# Mutating a minibinder against DNA polymerase V

Target, DNA polymerase V: MPRHYEIDSARRASIKREPNGRQTVTTEAFVSQLALINFHWSCRQANQWIETYVTVFKDISTQEGENRTFMLFNPNGGR

Starting binder: SSEARIERAARRIVRLLERDGNDSPRFRRRLMRLIERAIEVLDAAANDPDLSEYLQNIFRDYRNDFREKKRQLARGRLNYRGLKALAMLFVD

Every structure and binding effect described here is computed rather than measured.

## Around target Tyr5

Round 1. Should Glu3→Lys/Phe59→Arg/Tyr62→Phe/Val91→Met be avoided in the binder?

Prediction: Yes, binding drops sharply, and the starting design remains the current lead. Binder Glu3 originally hydrogen-bonds to target Tyr5, while binder Phe59 and Tyr62 rest against that ring. The variant cannot be placed reliably, so disruption of this cluster is only a plausible cause.

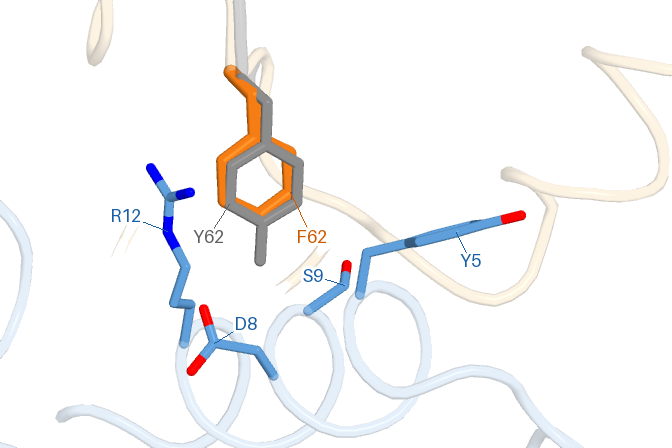
Tyr62→Phe, overlaid on the earlier design's pose, with the old side chain gray, the new one orange, and target Tyr5, Asp8, Ser9 and Arg12 blue. The close-ups each come from a single predicted structure, whose polar contacts are dashed; the text counts only contacts that most of the models share.

Round 2. What consequence does Glu3→Ile/Phe59→Ile/Tyr62→Val/Phe90→Ile have for binding?

Prediction: Binding becomes much weaker. All the replaced residues contact target Tyr5, and without them no dependable binding position emerges. Branched hydrophobic side chains may be poor substitutes for the broad aromatic faces that meet this tyrosine.

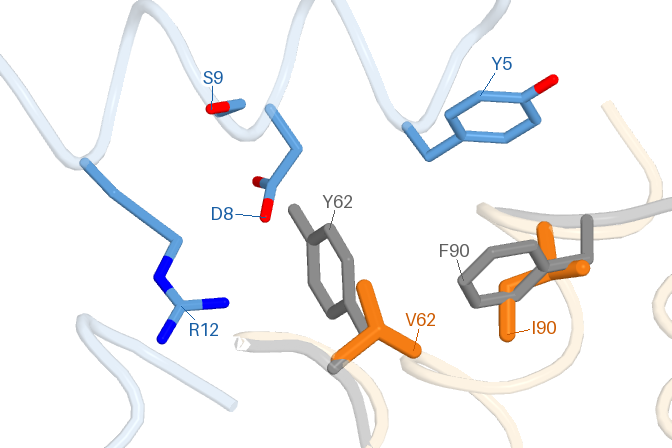
Tyr62→Val/Phe90→Ile, overlaid on the earlier pose, beside target Tyr5, Asp8 and Arg12.

Round 3. Is the Tyr54→Arg/Phe59→Tyr/Asp65→Glu/Leu86→Val variant worse at binding than the current lead?

Prediction: Yes, far worse. Binder Arg54 turns a hydrogen bond with target Glu6 into a salt bridge, binder Tyr59 adds a hydrogen bond to target Tyr5, and binder Glu65 preserves the salt bridge to target Arg12. These contacts look reasonable and do not explain the loss.

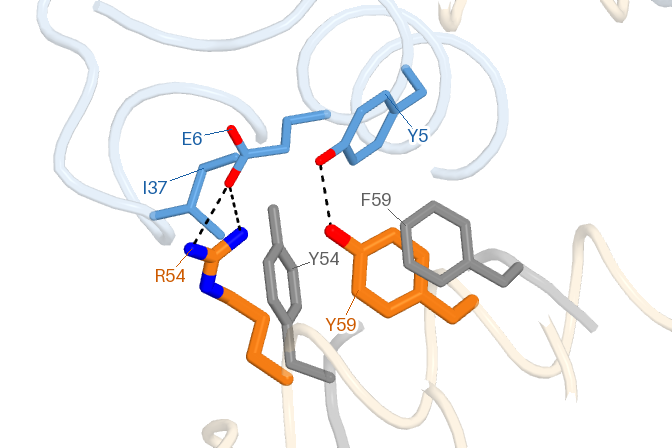
Tyr54→Arg/Phe59→Tyr with target Tyr5, Glu6 and Ile37.

Round 4. Does Lys69→Ser/Leu89→Trp/Phe90→Met/Asp92→Trp leave affinity intact?

Prediction: No, affinity drops. Binder Trp89 reaches target Trp49 and Tyr53, and binder Trp92 lies against target His4 and Tyr53. However, binder Met90 only grazes target Tyr5, and binder Ser69 loses the lysine's hydrogen bond to the backbone of target Arg79. The added aromatic surface apparently fails to compensate.

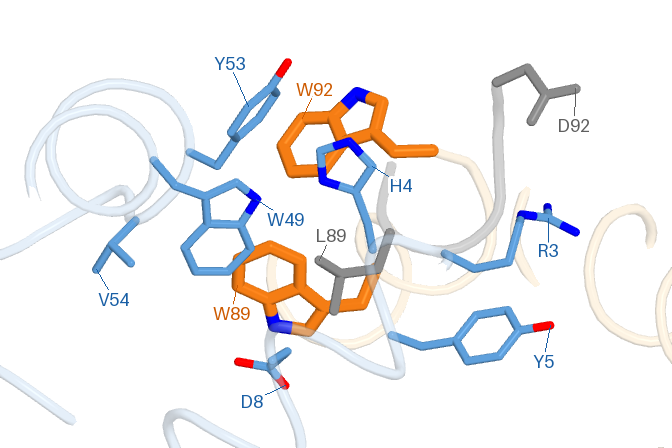
Leu89→Trp/Asp92→Trp with target His4, Tyr5, Asp8, Trp49 and Tyr53.

## Along the helix bearing target Asp8 and Arg12

Round 5. Would Tyr62→Asn/Gly82→Asp/Leu86→His be a step backward?

Prediction: No, it is a step forward, and this variant becomes the current lead. Binder Asn62 gives up the tyrosine's contacts with target Tyr5 and Asp8 and, like binder His86, only brushes target Arg12. Meanwhile, binder Asp82 gains a hydrogen bond to target Thr55, binder Ile58 meets target Tyr5, and binder Leu89 meets target Trp49. These gains may outweigh the losses, though no mutation is tested alone.

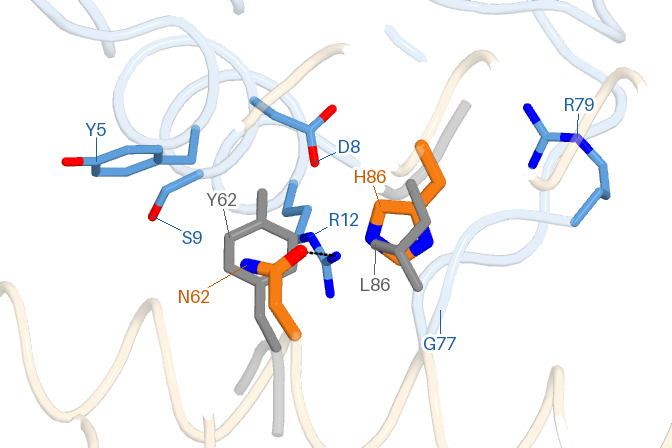
Tyr62→Asn/Leu86→His with target Tyr5, Asp8, Arg12 and Arg79.

Round 6. Should Tyr54→Lys/Met88→Tyr/Leu89→Lys/Asp92→Pro be avoided?

Prediction: Yes, binding falls steeply. Binder Lys89 forms a salt bridge with target Asp8, but it loses the leucine's packing against target His4, Trp49 and Tyr53 and brings positive charge near target Arg12. Binder Lys54 also drops the hydrogen bond to target Glu6. The new salt bridge seems a poor exchange for contact with those rings.

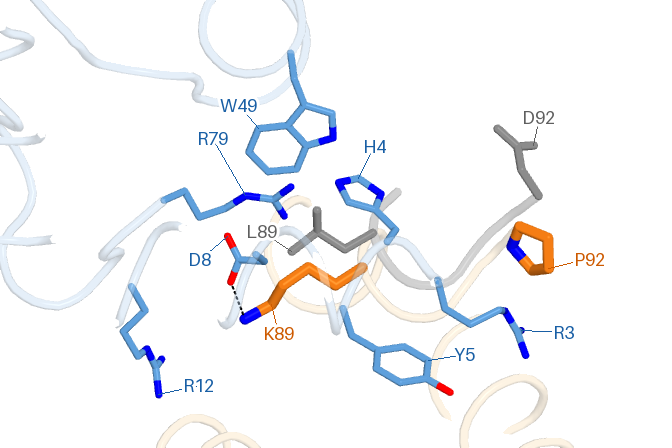
Leu89→Lys/Asp92→Pro with target Arg3, His4, Asp8, Arg12 and Trp49.

Round 7. What does Asp61→Tyr/Asn62→Glu/Asp65→Asn/Lys69→Tyr do to binding?

Prediction: Binding becomes weaker. Neutralizing binder Asp65 removes its salt bridge to target Arg12. Binder Glu62 supplies another, but sits near target Asp8, which probably repels it. The new tyrosines hydrogen-bond to target Asn76 and the backbone of target Gly78, while the recently gained contacts with target Thr55 and Trp49 disappear.

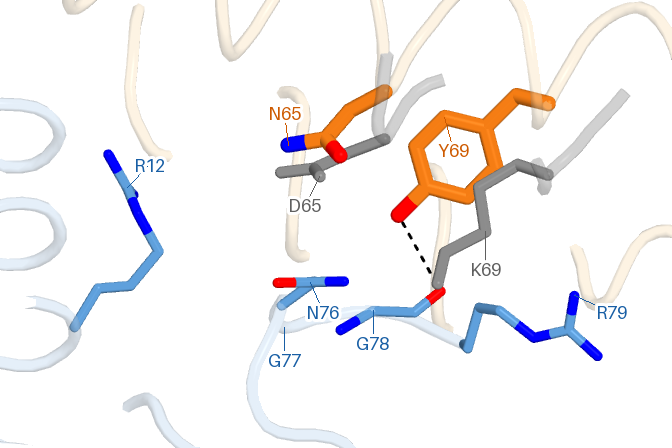
Lys69→Tyr/Asp65→Asn with target Arg12, Asn76, Gly78 and Arg79.

## The target's Thr55 loop and C-terminal stretch

Round 8. Does the Gly21→Ala/Lys69→Glu/Asp82→Ser/Ala85→Ser variant bind worse than the current lead?

Prediction: No, it binds better and takes over as the current lead. Binder Ser82 trades the hydrogen bond to target Thr55 for one to target Asn74 and nestles against target Thr55 and Pro75. Binder Ser85 hydrogen-bonds to the backbone of target Tyr53, and binder Glu69 reaches target Asn76. Binder position 21 still makes no lasting contact. Small polar side chains appear to suit this edge of the site.

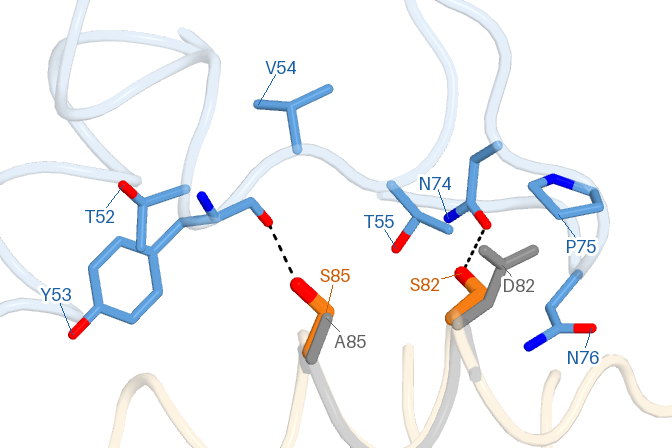
Asp82→Ser/Ala85→Ser with target Tyr53, Thr55, Asn74 and Pro75.

Round 9. Does Glu3→Leu/Tyr54→Arg/Glu68→Gln/Ser82→Asp leave affinity unchanged?

Prediction: No, affinity increases, and these mutations join the current lead. Binder Asp82 regains its hydrogen bond to target Thr55 and touches target Val56, while binder Gln68 extends along target Gly77 and Gly78. Salt bridges link binder Arg54 to target Glu6 and binder Asp61 to target Arg12, perhaps offsetting binder Glu3's lost hydrogen bond to target Tyr5. Tyr54→Arg also appears in the much weaker variant of round 3, so its own effect is unclear.

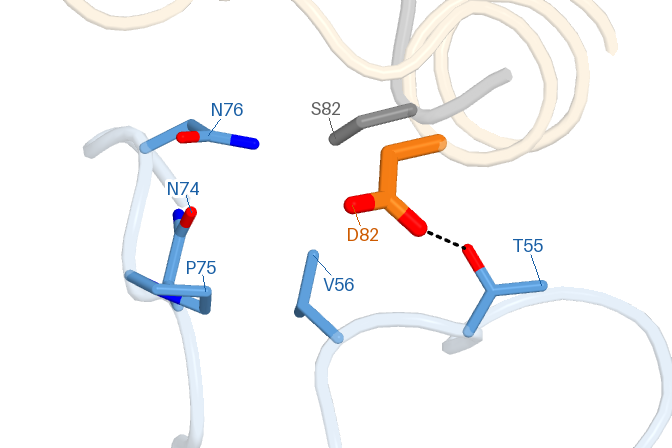
Ser82→Asp with target Thr55, Val56, Asn74 and Pro75.

## From the target's aromatic patch to Thr55

Round 10. Would Arg54→Glu/Asn79→Gln/Asp82→Gly/Leu89→Glu set this binder back?

Prediction: Yes, binding worsens greatly. No reliable complex emerges, so any explanation rests on the old contacts. Binder Glu54 would face the like charge of target Glu6. Binder Glu89 would put an acid beside target Asp8, where leucine fits against target His4, Tyr5, Trp49 and Tyr53.

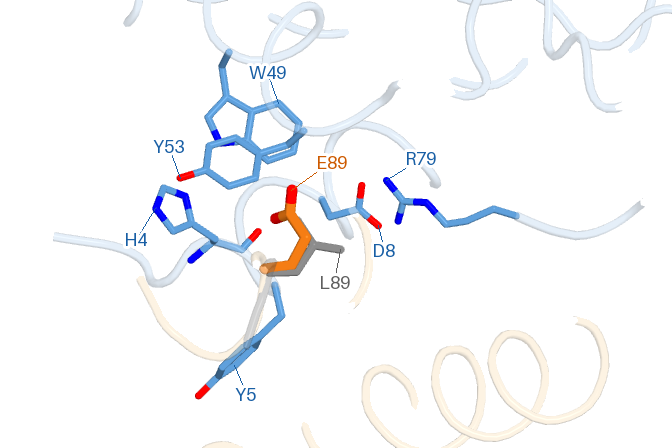
Leu89→Glu, overlaid on the earlier pose, with target His4, Tyr5, Asp8, Trp49 and Tyr53.

Round 11. Should Asp82→Gly/Met88→Asp/Leu89→His/Phe90→Asn be avoided?

Prediction: Yes, binding drops severely. In the current lead, binder Met88, Leu89 and Phe90 form a hydrophobic stretch covering target Tyr5, Trp49 and Tyr53. Making it polar probably undermines that packing, and binder Gly82 has no side chain to offer target Thr55. The variant's position on the target is too uncertain to confirm this.

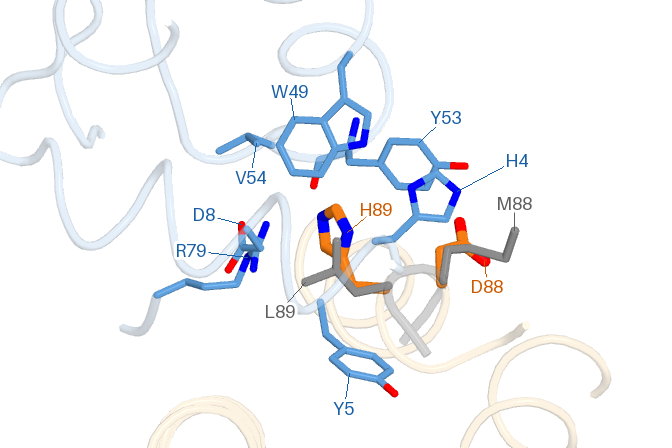
Leu89→His/Met88→Asp, overlaid on the earlier pose, with target His4, Tyr5, Trp49 and Tyr53.

Round 12. What consequence does Gln72→Tyr/Arg81→Ser/Asp82→Ala/Ser85→His have for binding?

Prediction: Binding becomes far weaker. Binder positions 82 and 85 lose their hydrogen bonds to target Thr55, although binder Ser81 makes a backbone hydrogen bond there. Binder Tyr72 loses the glutamine's hold on target Asn76. The binder also shifts, separating its Asp61 from target Arg12. Histidine may be too bulky for the space that serine occupies.

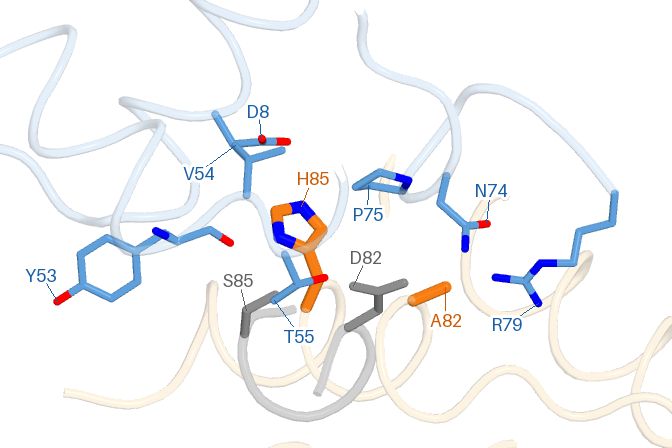
Ser85→His/Asp82→Ala with target Tyr53, Val54 and Thr55.

## Across the interface, between target Tyr5 and Arg79

Round 13. Is the Asn62→Asp/Gln68→Ile/Arg77→Lys/Phe90→Asp variant worse at binding than the current lead?

Prediction: Yes, worse. Binder Asp90 hardly reaches target Tyr5, against which the phenylalanine rests, and binder Ile68 keeps contact with target Gly77 but not Gly78. Packing against target Tyr53, Thr55 and Val56 also thins. Replacing a ring with a short acid is a likely contributor.

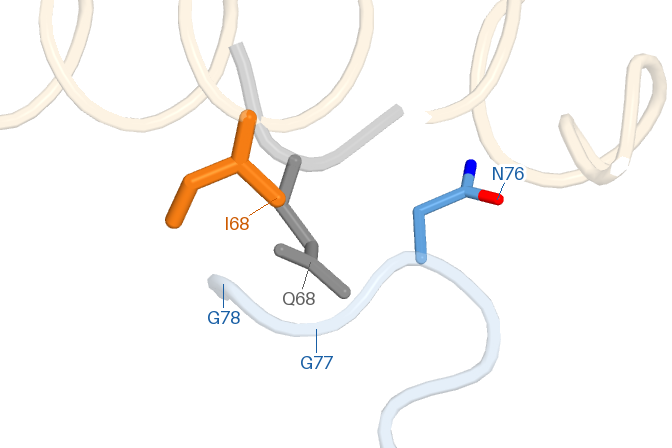
Gln68→Ile with target Asn76, Gly77 and Gly78.

Round 14. Does Asp65→Arg/Arg77→Tyr/Asp82→Asn/His86→Trp leave affinity intact?

Prediction: No, affinity falls a long way. Binder Arg65 pairs with target Asp8, but gives up the salt bridge to target Arg12 and probably meets repulsion from target Arg11 and Arg12. Binder Asn82 switches from target Thr55 to Asn74, and binder Ser85 loses its hydrogen bond to the same threonine. Binder Trp86 keeps little of the histidine's contact with target Arg79.

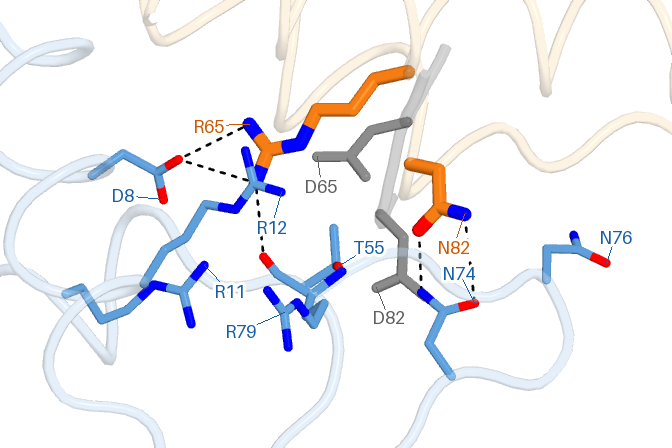
Asp65→Arg/Asp82→Asn with target Asp8, Arg11, Arg12, Thr55 and Asn74.

Round 15. Would Glu7→Trp/Gln68→Leu/Leu89→Tyr be a step backward?

Prediction: Yes, a large one. Binder Trp7 cannot reproduce the glutamate's salt bridge to target Arg3, and binder Tyr89 may fit poorly among the target rings that accommodate leucine. Both ideas are tentative, because the variant has no trustworthy modelled position.

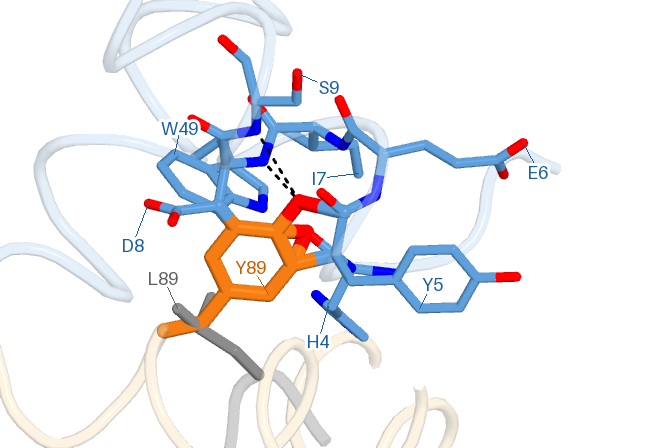
Leu89→Tyr with target His4, Tyr5, Asp8 and Trp49.

Round 16. Should Phe59→Gln/Asp65→Lys/Leu89→Gln be avoided?

Prediction: Yes, binding drops markedly. The glutamines replace hydrophobic residues that lie against target Tyr5, and binder Lys65 reverses the charge facing target Arg12. How this variant would sit is unresolved, but poorer packing and repulsion could both contribute.

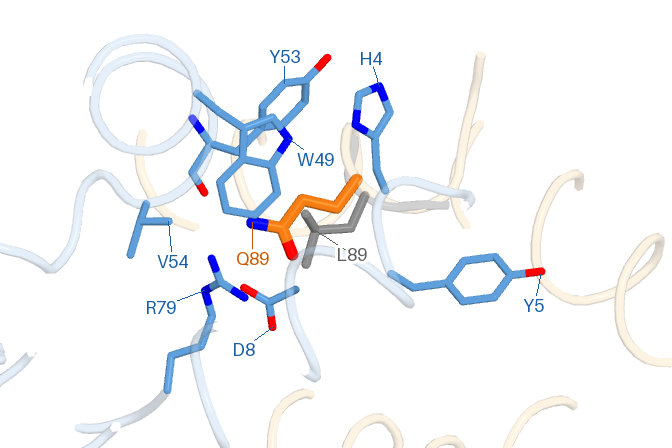
Leu89→Gln, overlaid on the earlier pose, with target His4, Tyr5, Trp49 and Tyr53.

## The whole interface

The best design comes from round 9 and is predicted to bind far better than the start, with a confidently modelled interface. Only rounds 5, 8 and 9 contribute mutations, and their net result is Glu3→Leu/Gly21→Ala/Tyr54→Arg/Tyr62→Asn/Glu68→Gln/Lys69→Glu/Gly82→Asp/Ala85→Ser/Leu86→His.

Final binder: SSLARIERAARRIVRLLERDANDSPRFRRRLMRLIERAIEVLDAAANDPDLSERLQNIFRDNRNDFRQEKRQLARGRLNYRDLKSHAMLFVD

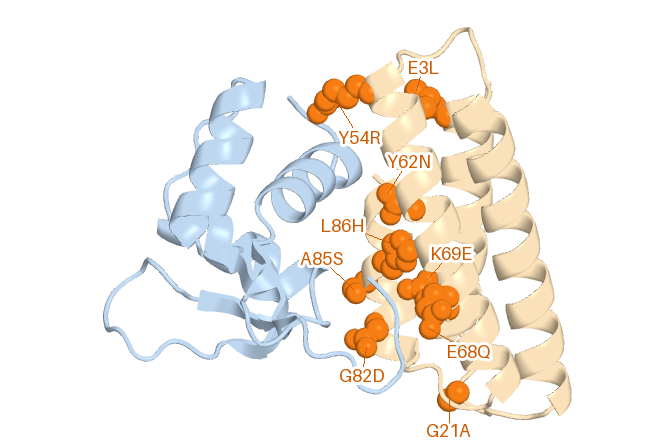
The final complex, with the target pale blue, the binder pale orange, and side chains that differ from the start as orange spheres.

What does this target want from a binder?

Because mutations always come in groups, the preference at each position is an inference. Most consistently, the predictions favor a hydrophobic center of binder Ile58, Phe59, Leu89 and Phe90 around target Tyr5, with binder Met88 against target Tyr53. Every variant that replaces binder Phe59, Leu89 or Phe90 is predicted to bind worse, even when the substitute is hydrophobic.

Beside that center, they favor complementary charges: binder Asp61 and Asp65 facing target Arg12, and binder Glu7 facing target Arg3. Binder Arg54 pairs with target Glu6, though tyrosine also serves there. The target's Thr55 loop suits small hydrogen-bonding side chains, with aspartate or serine at binder position 82 and serine at 85. Binder Gln68 and Gln72 provide polar cover for target Asn76 through Gly78.

The predictions argue against charged, polar or larger aromatic residues at binder position 89, positive charge at 65, an acid at 54 or 62, and bulk at 85. They favor adding polar contacts at the rim while keeping the hydrophobic center in place.